The target is a TfoX N-terminal domain-containing protein from Bacillota, possibly a single domain of it. Its site is a set of strands and flanking loops, with aromatic side chains lying among charged ones. The binder is a nanobody, whose binding loops are CDR1, CDR2 and CDR3.

Target sequence: MAYEELCIVQEWLDGLKDLDVSVKKMFGCYCLYCDGQAVGWIHDSVLSLREVGLDYLPDDIKRPAFEDKIQELVIPLDYVNAEWLPKAVQDTANIRRKS

Starting nanobody: EVQLVESGGGLVQPGGSLRLSCAASGFTPSFSYFIHWVRRAPGKGEELVARISPYTGITYYADSVKGRFTISADISKNTAYLQMNSLRVEDTAVYYCARLEMDFSEDGDIVASLHWGQGTLVTVSS

A model of the two together, with the target as the first chain:
């Protein structure tokens, strides 16, 4: 584990400071929770957010798919201050809770 | 069953080069995984040498190897590589490949699975 990863995690957390978020460290990754719901994980300069069908995200967000099912959204750190990001994290948590 | 097989270790003189490979098989196709190279020298603990996220291409290197080692991945071959240049005696170690898989369970929590290869010995000696 490197201190650089810890610094990057803090940038993501600062971008989400208005939300009830927490992280749990795992071998090189930080699992992200919002309102107690697992929403994704942070690794290096990427947030991998669970795909829940959000329709307001930028077109360049990668959505890798397996057998026609999108598994996750790949969000680079360039978007840490995007106005839609806290909404995406919160909406993901809300949709997961209802599943 | 999942399997990681390292190869490419051996005996080399200081200043030499080696390329390690880590071939994966039996894993469910996924984009949510990370490949690590970890080394264990005699009388020393484990050191994370390098990591790659093959889908994003993002890498990490320990300070002790920056500028000398390069990690890469070929997703289509399910294989990761460690190119080691300008080798030094202190690089002598058993090098392990480790693969971290991340997923969501049906209960909606995050599940992480860590798999290790058996290691390949690198000896740098005159």
């Amino acid at each position: 584990m490197a201190y650089e990863e810890l610094c990057i995690v803090q940038e993501w957390l600062d971008g989400l400071k208005d939300l009830d978020v927490s992280v749990k460290k795992m071998f090189g990754c930080y699992c992200l929770y919002c309102d107690g719901q697992a929403v994704g994980w942070i690794h290096d300069s990427v947030l991998s957010l669970r795909e829940v069908g959000l329709d307001y995200l930028p077109d360049d967000i990668k959505r890798p798919a397996f057998e026609d099912k999108i598994q996750e959204l790949v969000i680079p750190l360039d978007y840490v201050n995007a106005e839609w990001l806290p909404k995406a994290v919160q909406d993901t948590a809300n949709i997961r809770r209802k599943s | 069953e999942v399997q990681l097989v390292e190869s490419g270790g051996g005996l080399v003189q200081p200043g030499g080069s080696l390329r390690l490979s880590c071939a994966a098989s039996g894993f469910t196709p996924s984009f949510s995984y990370f490949i690590h190279w970890v080394r264990r020298a005699p009388g020393k603990g484990e050191e994370l040498v390098a990591r790659i996220s093959p889908y994003t291409g993002i890498t990490y290197y320990a300070d002790s190897v920056k500028g000398r080692f390069t990690i890469s991945a070929d997703i289509s071959k399910n294989t990761a590589y460690l190119q080691m240049n300008s080798l030094r005696v202190e690089d002598t170690a058993v090098y392990y490949c480790a693969r971290l898989e991340m997923d969501f369970s049906e209960d909606g929590d995050i599940v992480a699975s860590l798999h290790w290869g058996q290691g390949t010995l690198v000896t740098v000696s005159s």

All structures and effects on binding here are computed, not measured, and may be mistaken. Residues are numbered sequentially along each chain, not by an antibody scheme, and every swap is in the binder.

## Design 1: position 110

Swapping Ile110 to Val in CDR3 lowers predicted affinity. Isoleucine nestles against the target's Cys31, Ala38, Gly40 and Trp41. Valine is one carbon smaller and may underfill that patch, but this design cannot be placed reliably on the target, so the explanation is tentative. Ile110 stays.

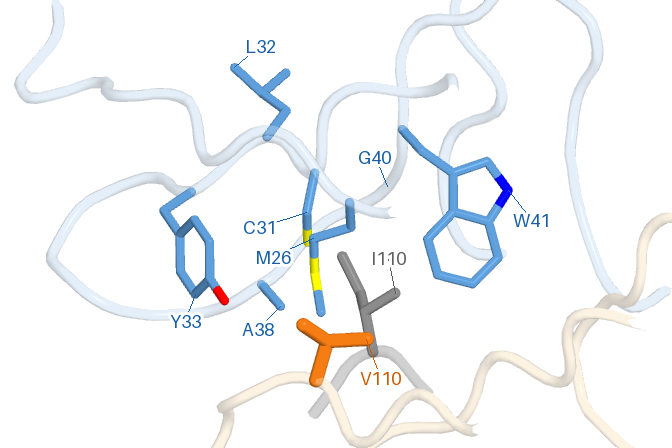
Ile110 to Val, with the old side chain gray, the new one orange, and target residues including Cys31, Ala38 and Trp41 blue. Here and below, any dashes link polar atoms that lie close in one sampled model; only those that persist from model to model count as bonds in the text.

## Design 2: positions 32 and 103

Ser32 to Asp in CDR1 and Asp103 to Glu in CDR3 leave computed binding about the same. Serine's hydrogen bond to target Glu72 gives way to two neighboring negative charges, while residue 103 only grazes target Trp41 in either form. The expected repulsion has no evident net cost. Neither swap is kept.

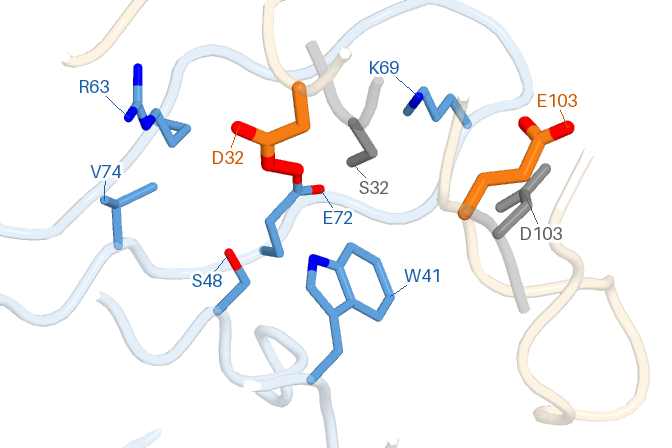
Ser32 to Asp and Asp103 to Glu, with target Trp41, Lys69 and Glu72.

## Design 3: position 31

With Phe31 to Leu in CDR1, predicted affinity is essentially unchanged. Phenylalanine lies against the target's Pro64 and Ala65, and leucine retains only Pro64, suggesting that a smaller hydrophobic group suffices. The starting nanobody remains the best design so far.

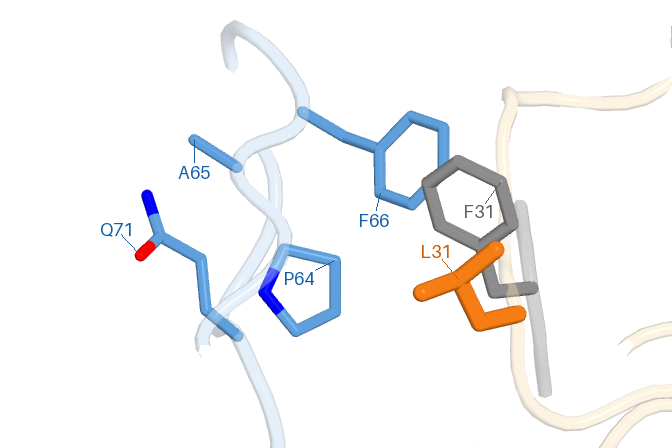
Phe31 to Leu beside target Pro64, Ala65 and Phe66.

## Design 4: position 104

Changing Phe104 to Trp in CDR3 makes the modelled interaction stronger. Tryptophan keeps the contacts with target Val39, Gly40, Trp41 and Arg50, extends to Ala38 and Arg96, and hydrogen-bonds to Glu72. Its larger ring system and NH donor, which phenylalanine lacks, probably suit this partly polar surface. This becomes the best design so far.

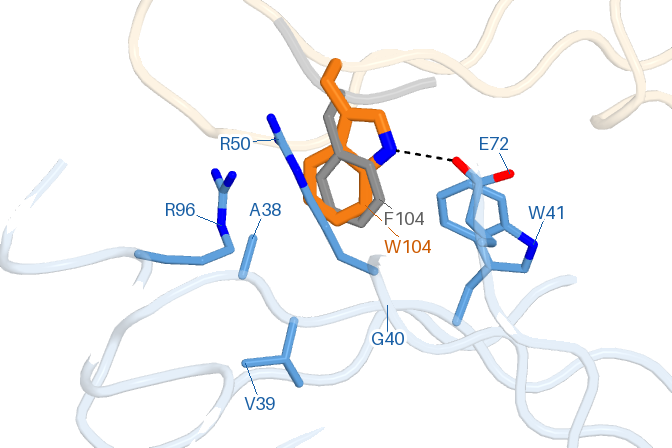
Phe104 to Trp among target Ala38, Trp41, Arg50, Glu72 and Arg96.

## Design 5: positions 102 and 104

The predicted effect of Met102 to Glu with Trp104 to Ser is negative. Methionine rested on target Cys29 and Trp41, whereas glutamate forms salt bridges with target Arg50 and Arg96 in a different binding orientation. Serine holds none of tryptophan's contacts. The new charge pairs apparently cannot replace the lost CDR3 packing, and both swaps are dropped.

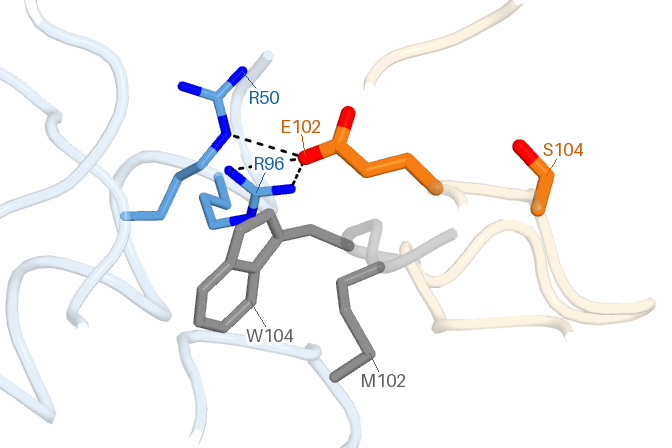
Met102 to Glu and Trp104 to Ser near target Arg50 and Arg96, with the old binder overlaid on the new pose.

## Design 6: positions 28 and 29

Thr28 to Ser and Pro29 to Ile, both in CDR1, send computed binding sharply down. Proline's contact with target Phe66 disappears, and Ser28 merely brushes that ring. The binder shifts, and its Ser32 and Trp104 lose their hydrogen bonds to target Glu72. Proline's rigidity may help shape the loop, though this pair cannot separate the two swaps. Neither is retained.

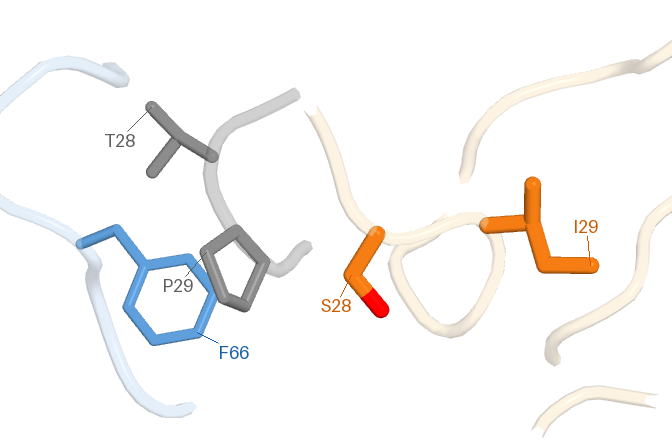
Thr28 to Ser and Pro29 to Ile near target Phe66, with the old binder overlaid on the new pose.

## Design 7: position 55

Predicted affinity is lower after Tyr55 to Arg in CDR2. Tyrosine has no stable partner in the best design so far, while arginine reaches target Pro64 and Phe66. However, binder Phe31 loses its contact with Phe66, and both hydrogen bonds to target Glu72 go. Arginine may be crowding its neighbors, and Tyr55 stays.

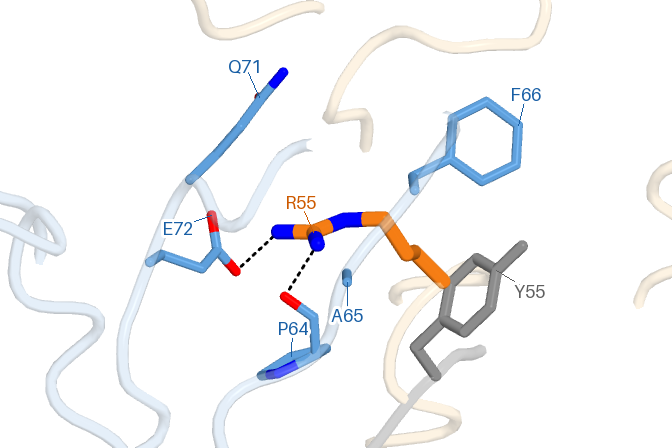
Tyr55 to Arg with target Pro64, Phe66 and Glu72.

## Design 8: position 100

Leu100 to Tyr in CDR3 has a roughly neutral predicted effect. Either side chain covers target Phe27. The binder shifts, gaining CDR1 contacts and shedding CDR2 contacts, which may cancel out. Leucine is retained.

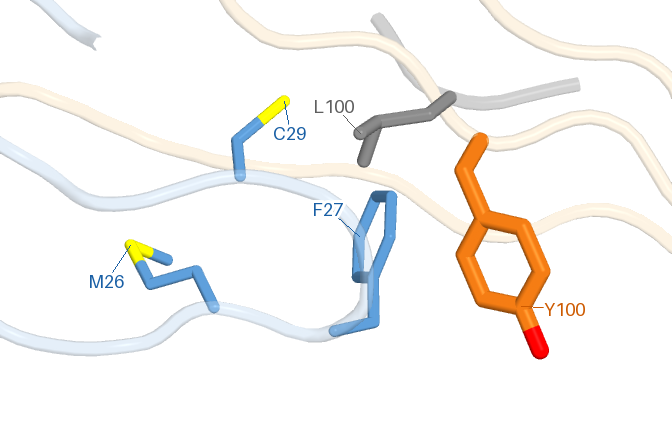
Leu100 to Tyr beside target Met26, Phe27 and Cys29.

## Design 9: positions 104 and 105

The modelled interaction gets much weaker with Trp104 to Phe and Ser105 to Gly. The smaller ring gives up target Ala38, Arg96 and the hydrogen bond to Glu72, and the binder shifts. This agrees with design 4, although glycine, which scarcely meets target Arg50, may add to the cost by loosening CDR3. Both swaps are discarded.

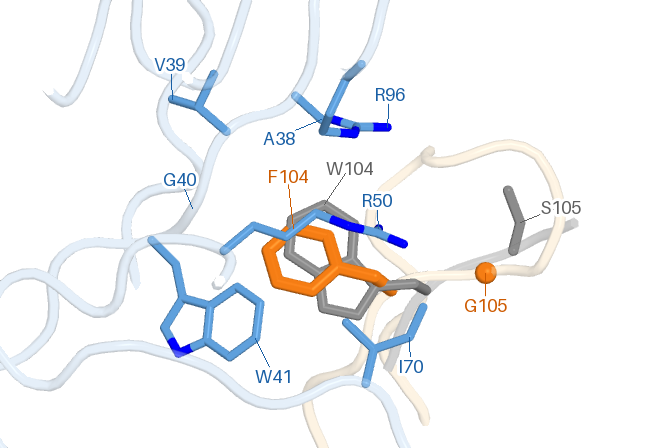
Trp104 to Phe and Ser105 to Gly with target Ala38, Trp41, Arg50 and Arg96.

## Design 10: position 29

Pro29 to Ser, on its own, brings computed binding down. Binder residues 29 and 31 both lose target Phe66, and in CDR3, Trp104 loses its hydrogen bond to target Glu72. Such scattered losses fit the idea that proline steadies CDR1 and so helps seat the binder. Pro29 stays.

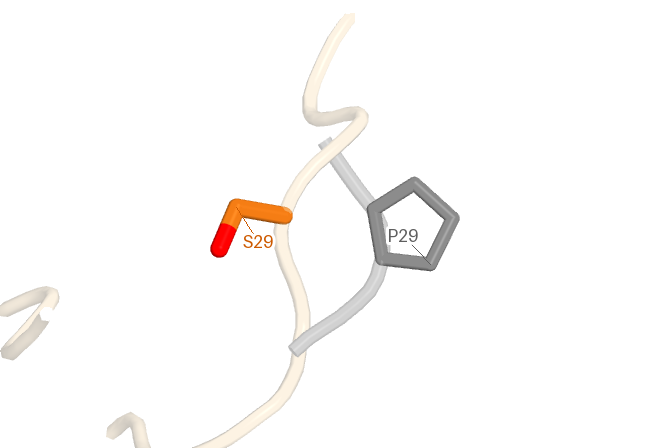
Pro29 to Ser, with the old binder overlaid on the new pose and no target residue near enough to draw.

## Design 11: position 110

Swapping Ile110 to Glu has a strongly negative predicted effect. Glutamate still meets target Cys31 and Trp41 and adds a hydrogen bond to Tyr33, but it leaves Ala38 and Gly40 as the binder shifts. Stripping water from a charge in this largely nonpolar patch probably costs more than the bond repays. Isoleucine is kept.

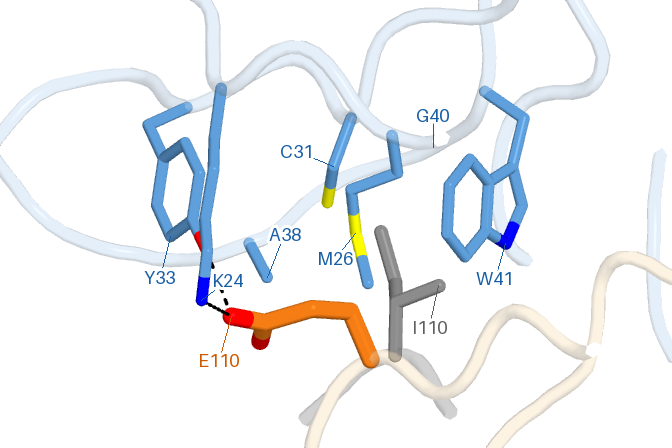
Ile110 to Glu among target Met26, Cys31, Tyr33 and Trp41.

## Design 12: position 114

With Leu114 to Lys in CDR3, the modelled interaction gets weaker. Leucine sits against target Phe27, which lysine hardly reaches, and some CDR2 contacts and the hydrogen bond from binder Trp104 also go. A flexible, charged chain seems a poorer cover for this ring, and the swap is dropped.

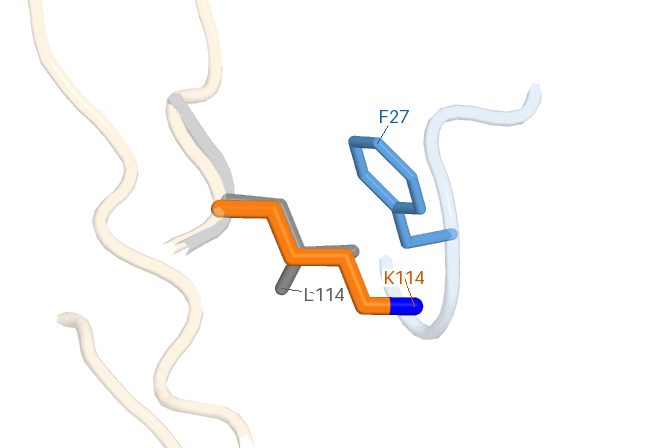
Leu114 to Lys next to target Phe27.

## Design 13: position 32

Computed binding holds about level for Ser32 to Arg. A salt bridge replaces the hydrogen bond to target Glu72, while binder Pro29 and Met102 lose some packing. Together with design 2, this suggests that charge here matters little despite the acidic neighbor. Serine remains.

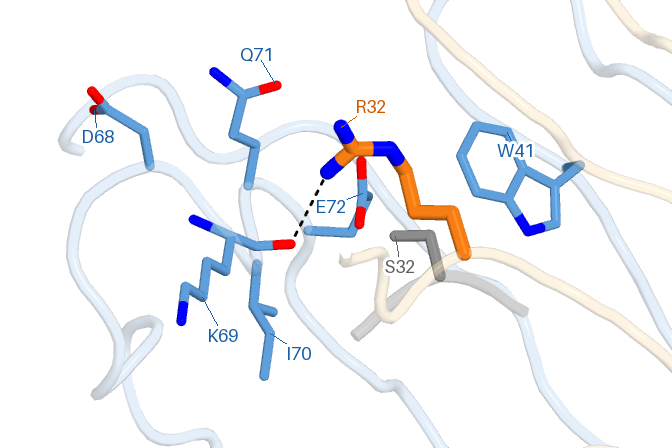
Ser32 to Arg with target Trp41 and Glu72.

## Design 14: positions 30 and 31

Combining Ser30 to Val with Phe31 to Leu lowers predicted affinity. Residue 30 loses its faint contact with target Phe66, and residue 31 trades target Pro64, Phe66 and Gln71 for Ile70. Leucine was tolerated in design 3, so valine or the changed context with binder Trp104 may be responsible. Neither swap carries forward.

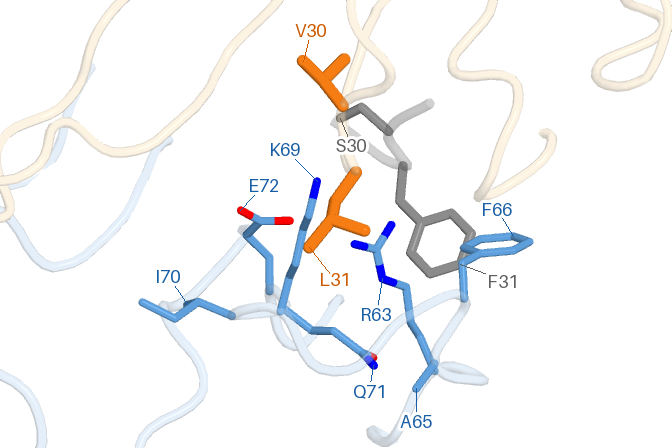
Ser30 to Val and Phe31 to Leu near target Phe66, Ile70 and Gln71.

## Design 15: positions 31 and 34

Combining Phe31 to Val with Phe34 to Tyr in CDR1 raises predicted affinity. Valine still meets target Pro64 and Phe66. Tyrosine preserves the ring's contacts with target Cys29 and His43 and adds a hydrogen bond to Trp41, while binder Tyr55 gains packing. The new bond is a plausible contributor, but the pair does not isolate it. Both swaps enter the best design so far.

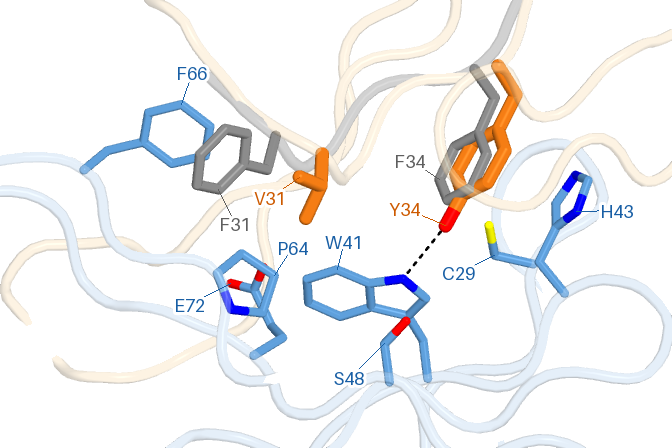
Phe31 to Val and Phe34 to Tyr with target Cys29, Trp41, His43, Pro64 and Phe66.

## Design 16: position 51

For Arg51 to Asp in CDR2, the predicted effect is positive. The local contacts do not explain it, since a salt bridge with target Asp44 becomes a like-charge pairing. The binder shifts, however: its His36 hydrogen-bonds to target His43, and its Tyr55 and Thr56 meet target Ile70 and Val74, while its Pro29 and Val31 lose contacts. The new seating may outweigh the repulsion. Asp51 carries forward.

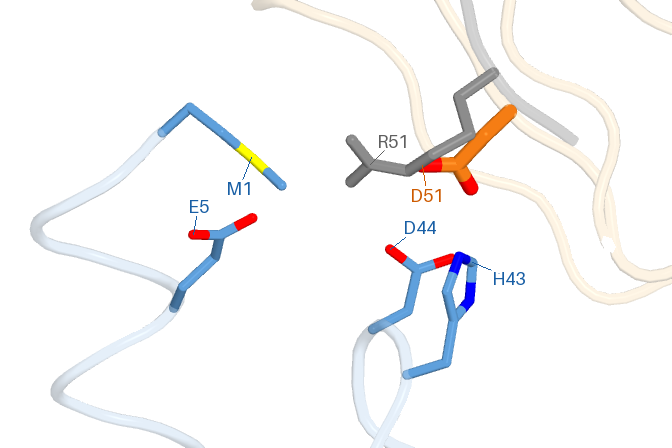
Arg51 to Asp near target Met1, Glu5, His43 and Asp44.

## Design 17: phenylalanine at position 34

Tyr34 to Phe makes computed binding go down steeply. The ring still lies against target Cys29 and His43, but the hydrogen bond to Trp41 is gone and other contacts rearrange. Because only a hydroxyl is removed, this is good evidence that the bond matters in the model. Tyrosine stays.

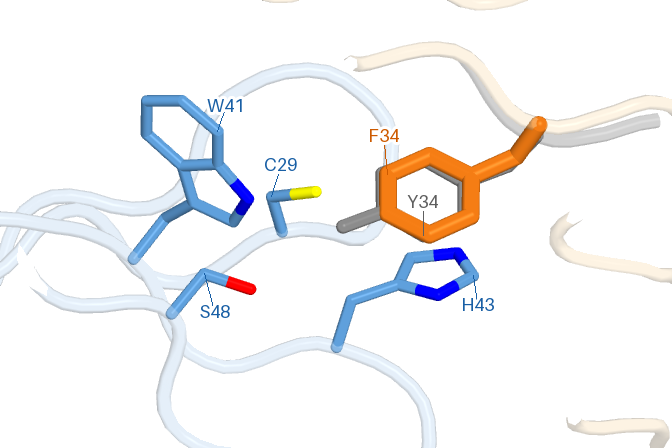
Tyr34 to Phe with target Cys29, Trp41, His43 and Ser48.

## Design 18: lysine at position 34

Predicted affinity is far lower with Tyr34 to Lys. Lysine forms a salt bridge with target Asp44 but gives up both the ring packing and the bond to Trp41. The binder shifts, and its His36 loses the bond to target His43. A charge pair seems a poor substitute for tyrosine's fit, and the swap is dropped.

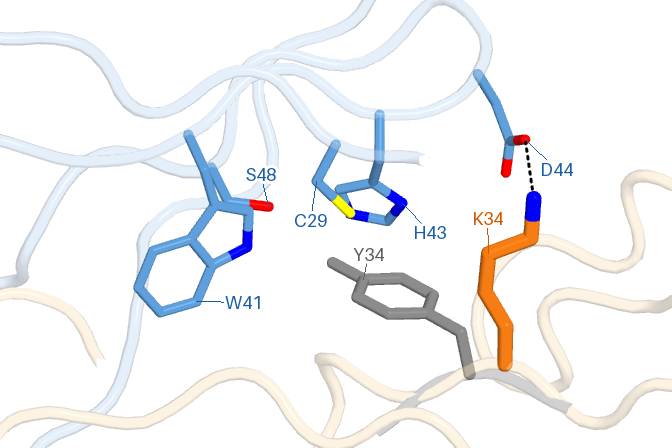
Tyr34 to Lys with target Cys29, Trp41, His43 and Asp44.

## The resulting nanobody

Design 16 is the best overall, with far higher predicted affinity than the start and a confidently modelled interface. It carries Phe31 to Val, Phe34 to Tyr, Arg51 to Asp and Phe104 to Trp.

Final sequence: EVQLVESGGGLVQPGGSLRLSCAASGFTPSVSYYIHWVRRAPGKGEELVADISPYTGITYYADSVKGRFTISADISKNTAYLQMNSLRVEDTAVYYCARLEMDWSEDGDIVASLHWGQGTLVTVSS

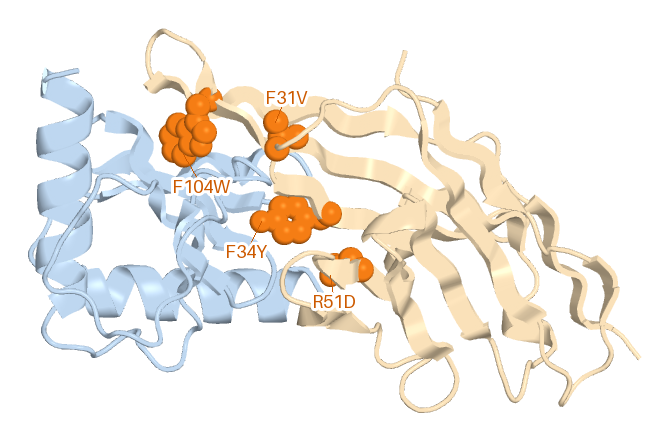
The final complex, with the target pale blue, the binder pale orange, and side chains that differ from the start as orange spheres.

## What the target wants

The predictions favor a binder that surrounds target Trp41 with hydrophobic side chains and aromatic rings that also form hydrogen bonds. Binder Trp104 spans the strands and bonds to target Glu72, binder Tyr34 bonds to target Trp41, and binder Ile110 fills the adjacent nonpolar patch. Met102 joins this packing, though it is never tested alone. Against target Phe27, the models prefer leucine to lysine at binder position 114 and accept leucine or tyrosine at 100.

Elsewhere in the binder, they favor proline at 29, tyrosine over arginine at 55, and aspartate over arginine at 51, perhaps for how these seat the loops. Positions 31 and 32 appear more tolerant. The predictions argue against shrinking residues 104 or 110, placing an acid at 110, removing the hydroxyl at 34, or trading close packing for a salt bridge.